An arginine projects from a loop beside a broad, largely hydrophobic face of β-strands on the target, a DUF4412 domain-containing protein from Hyphomicrobiales. The binder is a 79-residue minibinder. Every structure and binding effect described here is a model's prediction, and none is an experimental finding.

Target sequence: MALWASLVPALGQDRGFVLFGHRDFEMDAVQGDGGKMVRLRYLAEKRMLRIEALDGSDQVMLRDLAQGDVLILVAEGQRGVYGTRARPILGSNVVPGDETREVAGETCRDARVNGATICLANDGIPLVMEEGNVPVRAIRLLRQTQNPALFAPPRDAKILPLPRSAQTAPTAPP

Starting binder: MLSSFTRVLLKLAFPDMKLIPIKSYSSDDVDASVFKGHNPETDEDILIIVYERKRPNGIYTIIGVYDFEDEEDVEYFKL

Folding the sequences together gives this model.
């Protein structure tokens, strides 16, 4: 009775993809054809994302995947901050599929992450993320060390209150 | 209707959740969208409210996360 083969696959699969990975990167991405281009930076040591528009807006989002913070930096010099706390993303249930694609000069493999479809590079960088029927897609990727100073609000930033109702307009930034 | 930039921010802020629309509001200079965020691994729900305010230099986006199981928050937002 040879049941050894049924045990080996289970031992090796605990170490699947880690969403966003363990290496710093910079990425330019766009949603759909003709959508606005954004720049995404990842500071792997702190598992933090920085997202900025490339259309002249001075708005930036910082997303702390480890502690859950979501900070929106607005106004001149990013001196207004709206802060909220989402959940940490310390690990993800990643189910690899069979299909591969070439995106931004990289090979990625389609995977499911909690019901969403994401195309992941071998080191966990998401190159395509479905959002409805209009994907967010990388157009340029650099695995490049990121400046940690970019991943915190200015020290003199003013905390702006979040609205208490969907019907109430948020406080304008300074 | 959310701008493409706001949709990217939402996807990057909540990459492991399904965002289910609940309702939306519009005023002269602010649009608000209310979502239920569902994480199937933990079977927990969060309340997400997204505001887009129009400014001369574009739209700025505000994202708030609230406790969907907090009775005060549910009543306060009239869900």
């Amino acid at each position: 009775m040879a049941l050894w083969a049924s045990l080996v696959p289970a031992l090796g699969q605990d170490r699947g993809f880690v969403l966003f990975g363990h290496r710093d990167f910079e990425m330019d991405a766009v949603q759909g054809d003709g959508g606005k281009m954004v720049r995404l930076r990842y500071l792997a040591e702190k598992r933090m994302l920085r997202i900025e528009a490339l259309d002249g807006s001075d708005q930036v989002m910082l997303r702390d995947l480890a502690q859950g913070d979501v900070l929106i930096l607005v106004a001149e010099g990013q001196r207004g901050v709206y802060g909220t706390r989402a959940r940490p993303i310390l690990g993800s249930n990643v189910v690899p599929g069979d299909e591969t694609r070439e995106v931004a000069g990289e090979t990625c493999r389609d995977a499911r992450v909690n019901g969403a479809t994401i195309c992941l590079a071998n080191d966990g960088i998401p190159l395509v993320m479905e959002e409805g029927n209009v994907p967010v897609r990388a157009i340029r990727l650099l695995r490049q060390t990121q400046n940690p100073a970019l991943f915190a609000p200015p020290r003199d930033a003013k905390i702006l209150p979040l609205p208490r109702s969907a019907q109430t307009a948020p406080t304008a930034p300074p | 209707m959310l701008s493409s930039f706001t949709r990217v921010l939402l996807k990057l802020a909540f990459p492991d959740m399904k965002l289910i629309p609940i309702k939306s509001y519009s005023s002269d200079d602010v649009d608000a969208s209310v979502f239920k965020g569902h994480n199937p691994e933990t079977d927990e729900d969060i309340l997400i409210i997204v505001y887009e305010r129009k400014r001369p230099n574009g739209i700025y986006t505000i994202i708030g996360v609230y406790d969907f199981e907090d009775e005060e928050d549910v009543e306060y937002f009239k869900l």

That arginine is the target's R87, which initially pairs with binder E44. The binder's first helix lies across target V38, L40, I51, M61 and M129, while its fourth strand hydrogen-bonds to target Q59 and T84. All mutations are in the binder, and each variant is compared with the current lead, at first the starting design.

## Variant 1: L12D and E44L

If we introduce L12D and E44L, should we expect the binder to improve?

Prediction: No, expect a steep decline. The model finds no reliable bound arrangement. In the lead, helix residue L12 nestles against target L40, I51 and M129, where a charged aspartate would be costly to bury. Leucine at strand position 44 also cannot keep the salt bridge to target R87. Either change could be responsible.

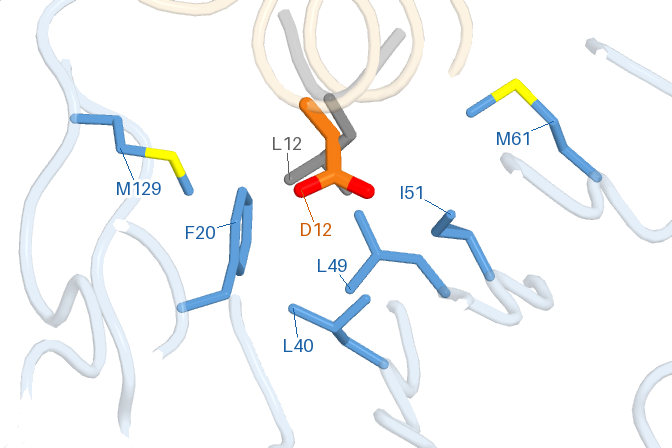
L12D overlaid on the lead's pose near target L40, I51 and M129, with the old side chain gray, the new one orange and target residues blue. The close-ups each come from a single predicted structure, whose polar contacts are dashed; the discussion ignores those that don't recur across predictions.

## Variant 2: R7F and L12I

Is it true that R7F and L12I would leave binding unaffected?

Prediction: No, binding would drop sharply. Both helix positions keep their partners: I12 meets target L40, I51 and M129, and F7 meets target Q31 while adding V136. Farther away, binder Y25 and I49 lose target A166. Branched isoleucine may fit less well than leucine, but the contacts do not explain so large a drop.

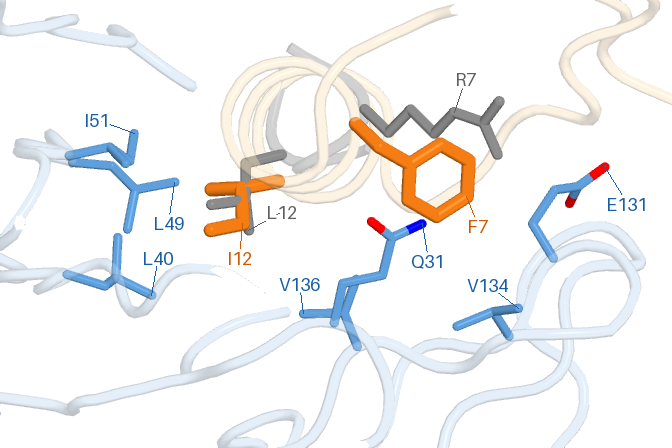
R7F and L12I with target Q31, L40, I51 and V136.

## Variant 3: F5Q and I49V

In what direction, if any, would F5Q and I49V move binding?

Prediction: Steeply downward, with no convincing complex. In the lead, the helix's F5 rests on target V38 and A53, and strand residue I49 touches target A166. Polar glutamine is probably a poor substitute for a ring on that greasy surface, though the shorter valine may contribute too.

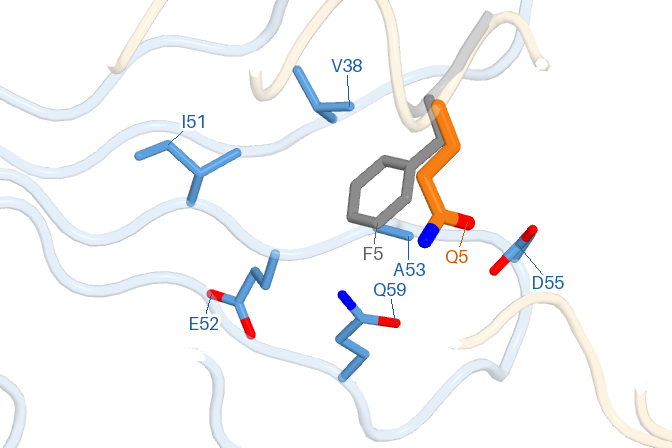
F5Q overlaid on the lead's pose near target V38 and A53.

## Variant 4: A13W and R55I

How would A13W and R55I change the interaction with the target?

Prediction: They would weaken it greatly, leaving its geometry uncertain. Binder A13 lies against target M61, with its backbone hydrogen-bonded to target R63. Such a close approach may leave no room for tryptophan. Strand residue R55 has no consistent target partner, which makes A13W the likelier cause.

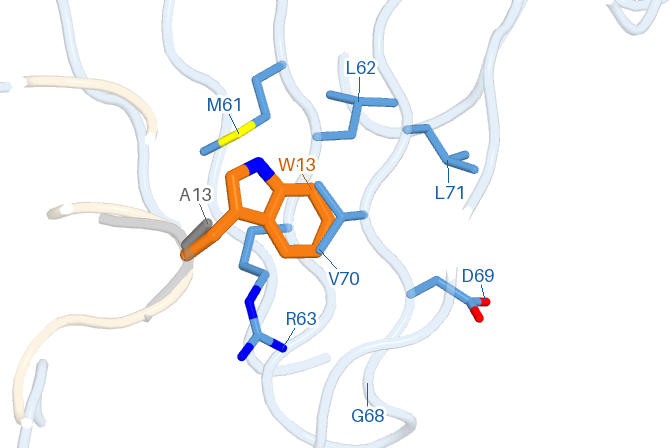
A13W overlaid on the lead's pose near target M61, R63 and V70.

## Variant 5: S4T and R7K

Should we expect the binder to improve with S4T and R7K?

Prediction: No, expect a large decline. Helix position 4 only grazes the target before and after, and K7 leans on target Q31 as arginine does. Across the interface, binder Y51 and R53 lose hydrogen bonds to the backbone of target S165 and P170. It is unclear why such conservative mutations cost so much.

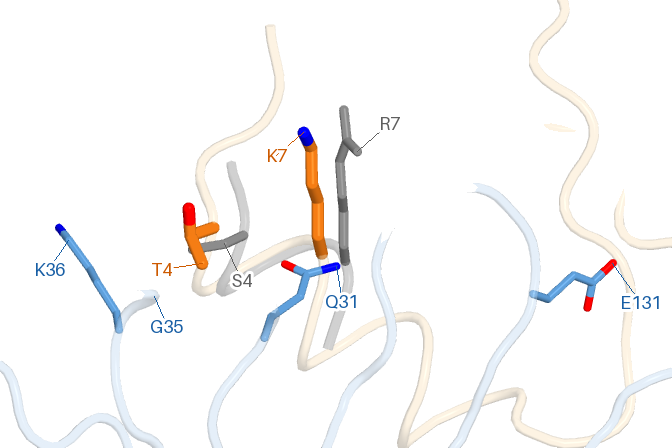
S4T and R7K with target Q31, G35 and K36.

## Variant 6: K11E and E44S

Is it true that K11E and E44S would leave binding unchanged?

Prediction: No, binding would fall a long way, and the model cannot place the binder with confidence. In the lead, the helix's K11 lies on target M129. Glutamate there would put negative charge near target E131, while serine at 44 gives up the salt bridge to target R87. Both are plausible penalties.

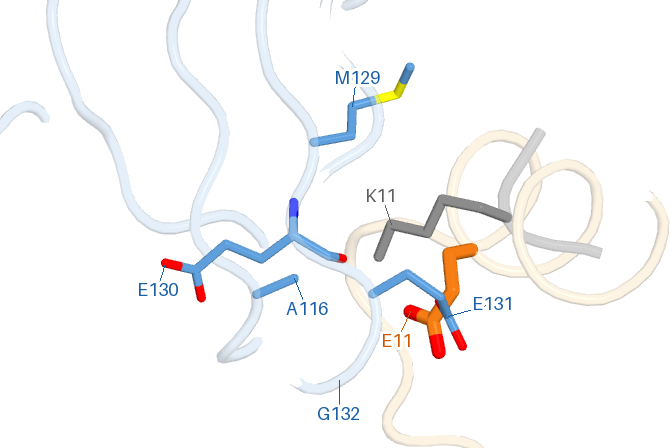
K11E overlaid on the lead's pose near target M129, E130 and E131.

## Variant 7: V8I and Y51F

Which way, if any, would V8I and Y51F move binding?

Prediction: Upward. In the helix, I8 keeps valine's contacts with target V38 and V136 and also reaches target V30 and Q31. On the third strand, F51 retains target P163 but loses A166, P170 and the hydrogen bond to S165 that tyrosine provides. Binder R7 gains a hydrogen bond to target Q31.

Isoleucine's extra carbon may fill the hydrophobic surface better, although neither mutation is tested alone. Both carry forward into the new current lead.

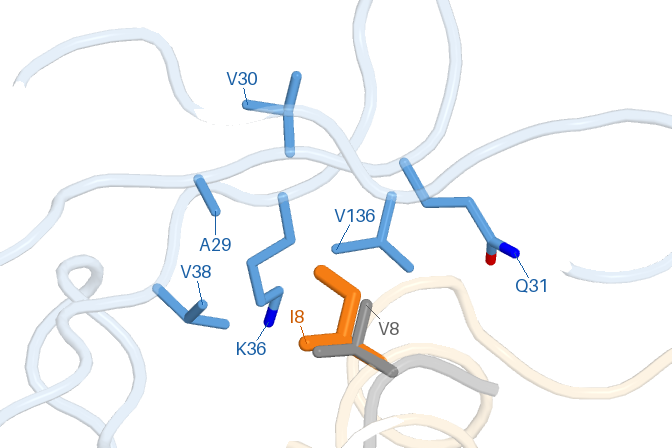
V8I with target V30, Q31, V38 and V136.

## Variant 8: P15S and L19F

How would P15S and L19F change the interaction?

Prediction: They would weaken it severely, and no dependable pose emerges. Binder P15, in the loop after the helix, sits against target L19, F20 and I89. Serine offers less hydrophobic surface and may loosen the turn. The binder's own L19 only brushes target E131, so the effect of a ring there is hard to judge.

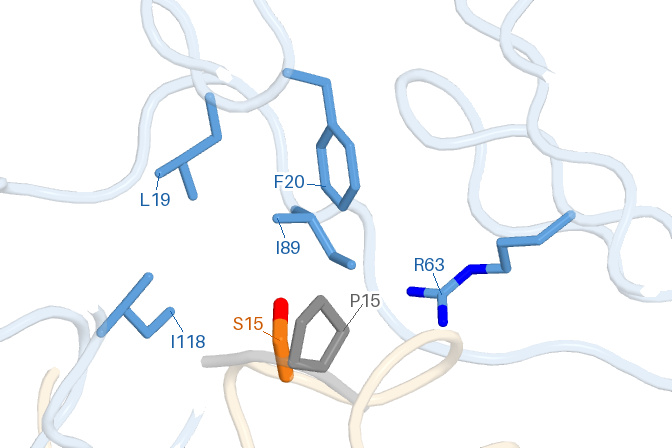
P15S with target L19, F20 and I89.

## Variant 9: K11Q and Y60R

If we introduce K11Q and Y60R, should we expect an improvement?

Prediction: No, expect a major decline, with no well-defined complex. In the lead, binder K11 contacts target M129 and E131 and hydrogen-bonds to the backbone of E130, while Y60, on the fourth strand, covers target V74. One mutation removes a charge beside acidic residues, and the other puts a charge on a hydrophobic spot. This variant cannot separate them.

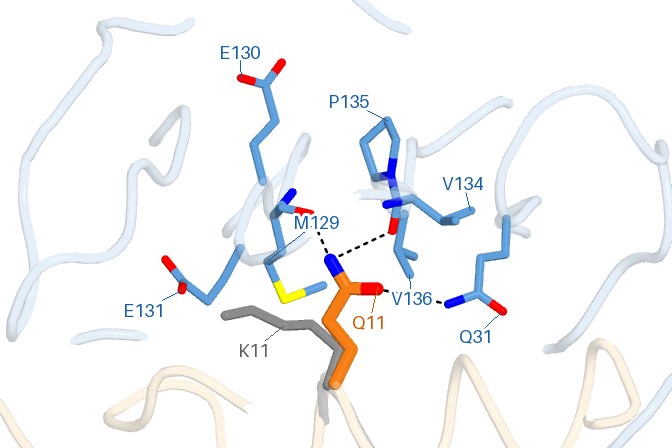
K11Q with target M129, E130 and E131.

## Variant 10: G64A and F77Y

Would G64A and F77Y leave binding unaffected?

Prediction: No, binding would drop substantially. Y77, in the binder's tail, picks up target R164, where phenylalanine has no steady partner, and strand position 64 remains in only faint contact. However, the binder shifts, and its R7, L12 and A13 lose interactions with target Q31, F20 and V70, respectively. The new contact apparently cannot offset a less well seated helix.

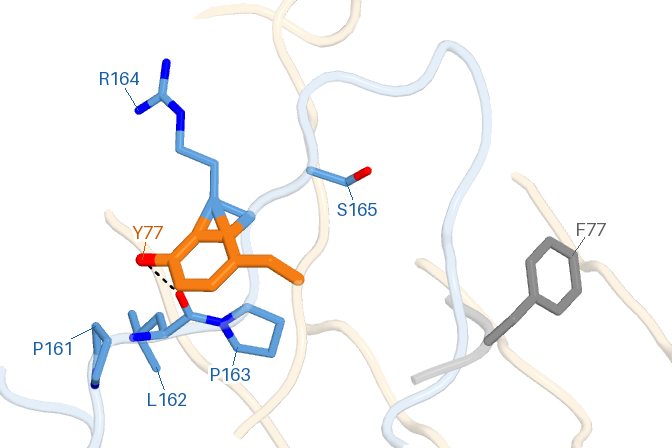
F77Y near target P163, R164 and S165, with the earlier binder overlaid on the new pose.

## Variant 11: Y60R and T61I

In what direction, if any, would Y60R and T61I move binding?

Prediction: Far downward, with the binder's placement unresolved. In the lead, these strand neighbours supply a ring against target V74 and a backbone hydrogen bond to target Q59. Isoleucine could in principle keep that bond. With variant 9, this casts suspicion on Y60R without isolating it.

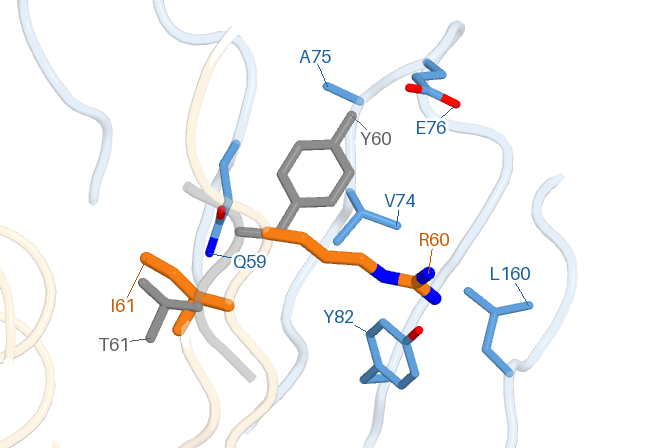
Y60R and T61I overlaid on the lead's pose near target Q59 and V74.

## Variant 12: R7Q and A13L

How would R7Q and A13L alter the interaction with the target?

Prediction: They would weaken it considerably. Q7 preserves arginine's hydrogen bond to target Q31. L13 keeps the backbone bond to target R63 and the contact with V70, but now presses on R63 in place of M61. The pose moves, and binder K11 and L12 lose target M129 and F20. Together with variant 4, this suggests that bulk at 13 displaces the helix.

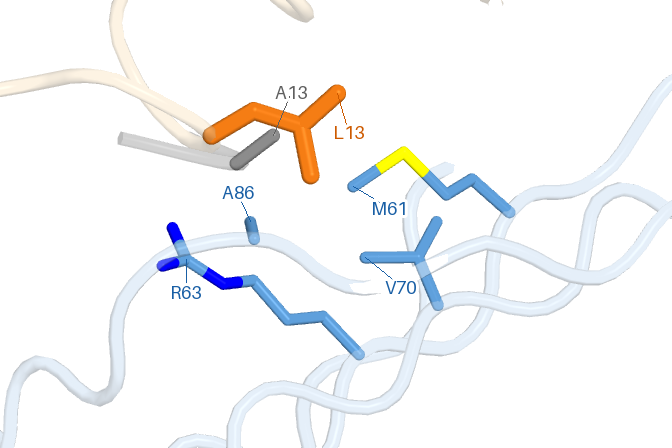
A13L with target M61, R63 and V70.

## Variant 13: S4R and E41Y

If we introduce S4R and E41Y, should the binder improve?

Prediction: No, expect a heavy decline and no trustworthy pose. Binder S4 skims target Q31, G35 and K36, where arginine would add bulk and a like charge near the lysine. Loop residue E41 hydrogen-bonds to target N93 and touches N114, an arrangement tyrosine may not reproduce. The cause could be either.

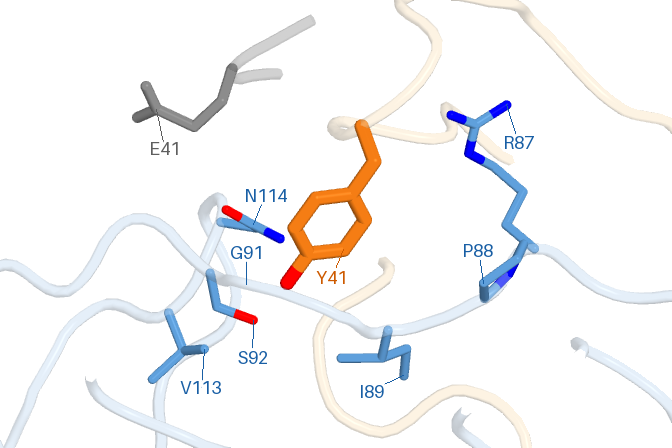
E41Y overlaid on the lead's pose near target R87, S92 and N114.

## Variant 14: F14W and E44Q

Is it true that F14W and E44Q would make no difference to binding?

Prediction: No, binding would fall markedly. The larger ring at loop position 14 trades target A86 for V70 and I89, while binder A13 and D16 lose those same partners. Tryptophan thus seems to take over its neighbours' contacts. Neutral Q44 also loses the salt bridge to target R87, so shape and charge may both matter.

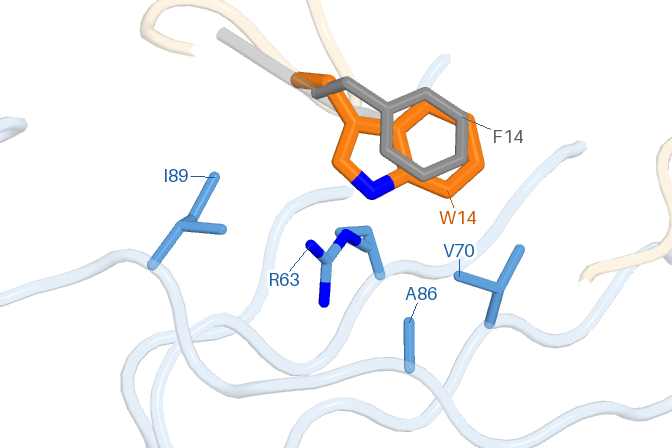
F14W with target V70, A86 and I89.

## Variant 15: F14I and K18R

Which way, if any, would F14I and K18R shift binding?

Prediction: Sharply downward, with no credible docking. Binder K18 has no regular target contact in the lead, whereas F14 rests on target A86. With variant 14, this hints that phenylalanine's size and flat shape suit the loop, though both tests include another mutation.

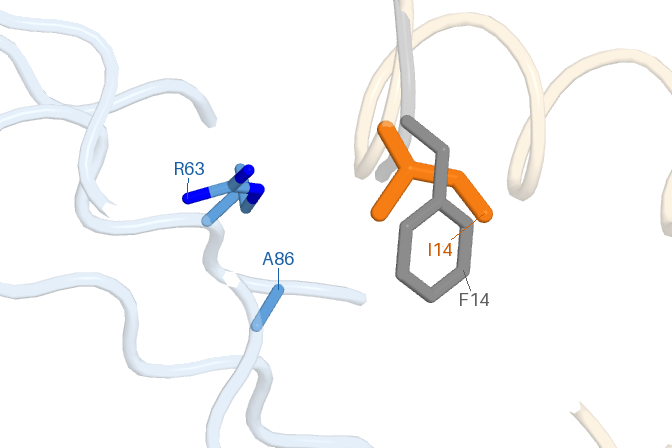
F14I overlaid on the lead's pose near target R63 and A86.

## Variant 16: K11Q and M17E

How would K11Q and M17E change the interaction?

Prediction: They would strengthen it. Loop residue M17 has no lasting target contact in the lead, but E17 forms a salt bridge with target R87. Binder D16 joins it and gains a backbone hydrogen bond with target G115, while binder E41 loses target N93. In the helix, Q11 keeps target M129 and exchanges E130 and E131 for V136.

The acidic pair around R87 is a plausible source of the gain, though K11Q may share the credit. Its presence here also points further to Y60R as the problem in variant 9. Both mutations carry forward.

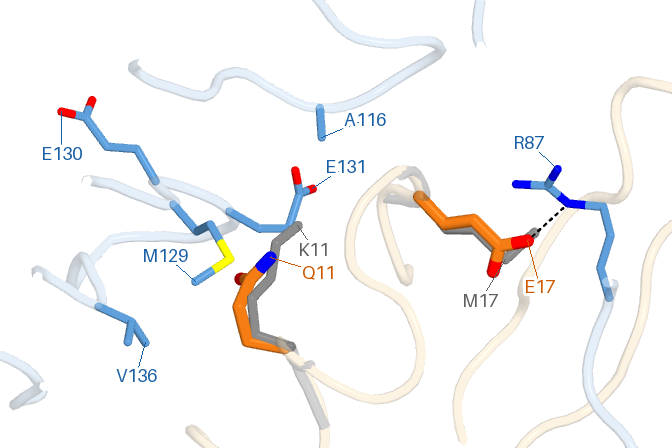
K11Q and M17E with target R87, M129 and V136.

## The overall best design

Variant 16 has the best predicted binding and a confidently modelled interface. It differs from the start by V8I, K11Q, M17E and Y51F.

Final binder: MLSSFTRILLQLAFPDEKLIPIKSYSSDDVDASVFKGHNPETDEDILIIVFERKRPNGIYTIIGVYDFEDEEDVEYFKL

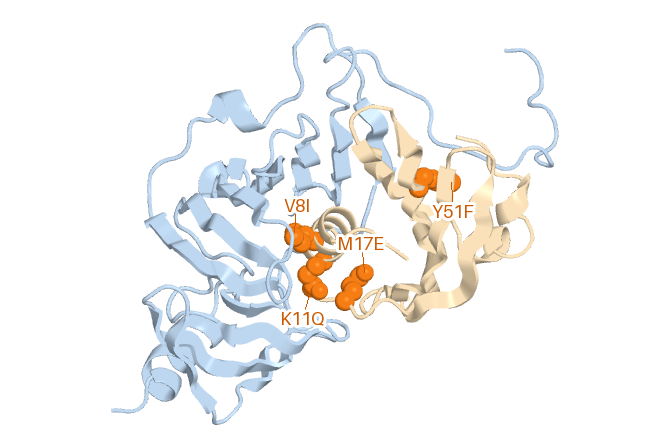
The final complex, with the target pale blue, the binder pale orange and side chains that differ from the start as orange spheres.

## What this target wants

Because the mutations come in pairs, single-position preferences are inferences. The predictions favor a hydrophobic helix face: binder F5 and I8 over target V38, and L9 and L12 over target I51 and its neighbours. Position 13 appears to need a small side chain beside target M61 and R63, while 11 accommodates glutamine or lysine against target M129.

In the following loop, the models favor F14 on target A86, P15 against target L19, F20 and I89, and acidic residues at 16 and 17 facing target R87. Binder E44 no longer contacts that arginine in the final model, although every variant replacing it fares poorly. On the strands, the favored design keeps aromatic rings at 51 and 60, against target P163 and V74, and backbone hydrogen bonds from 61 and 65 to target Q59 and T84.

The predictions argue against charge at 12 or 60, polar replacements at 5 or 15, bulk at 13 and reshaping the ring at 14. They also caution against trading a well-seated helix for an extra contact at the edge of the site.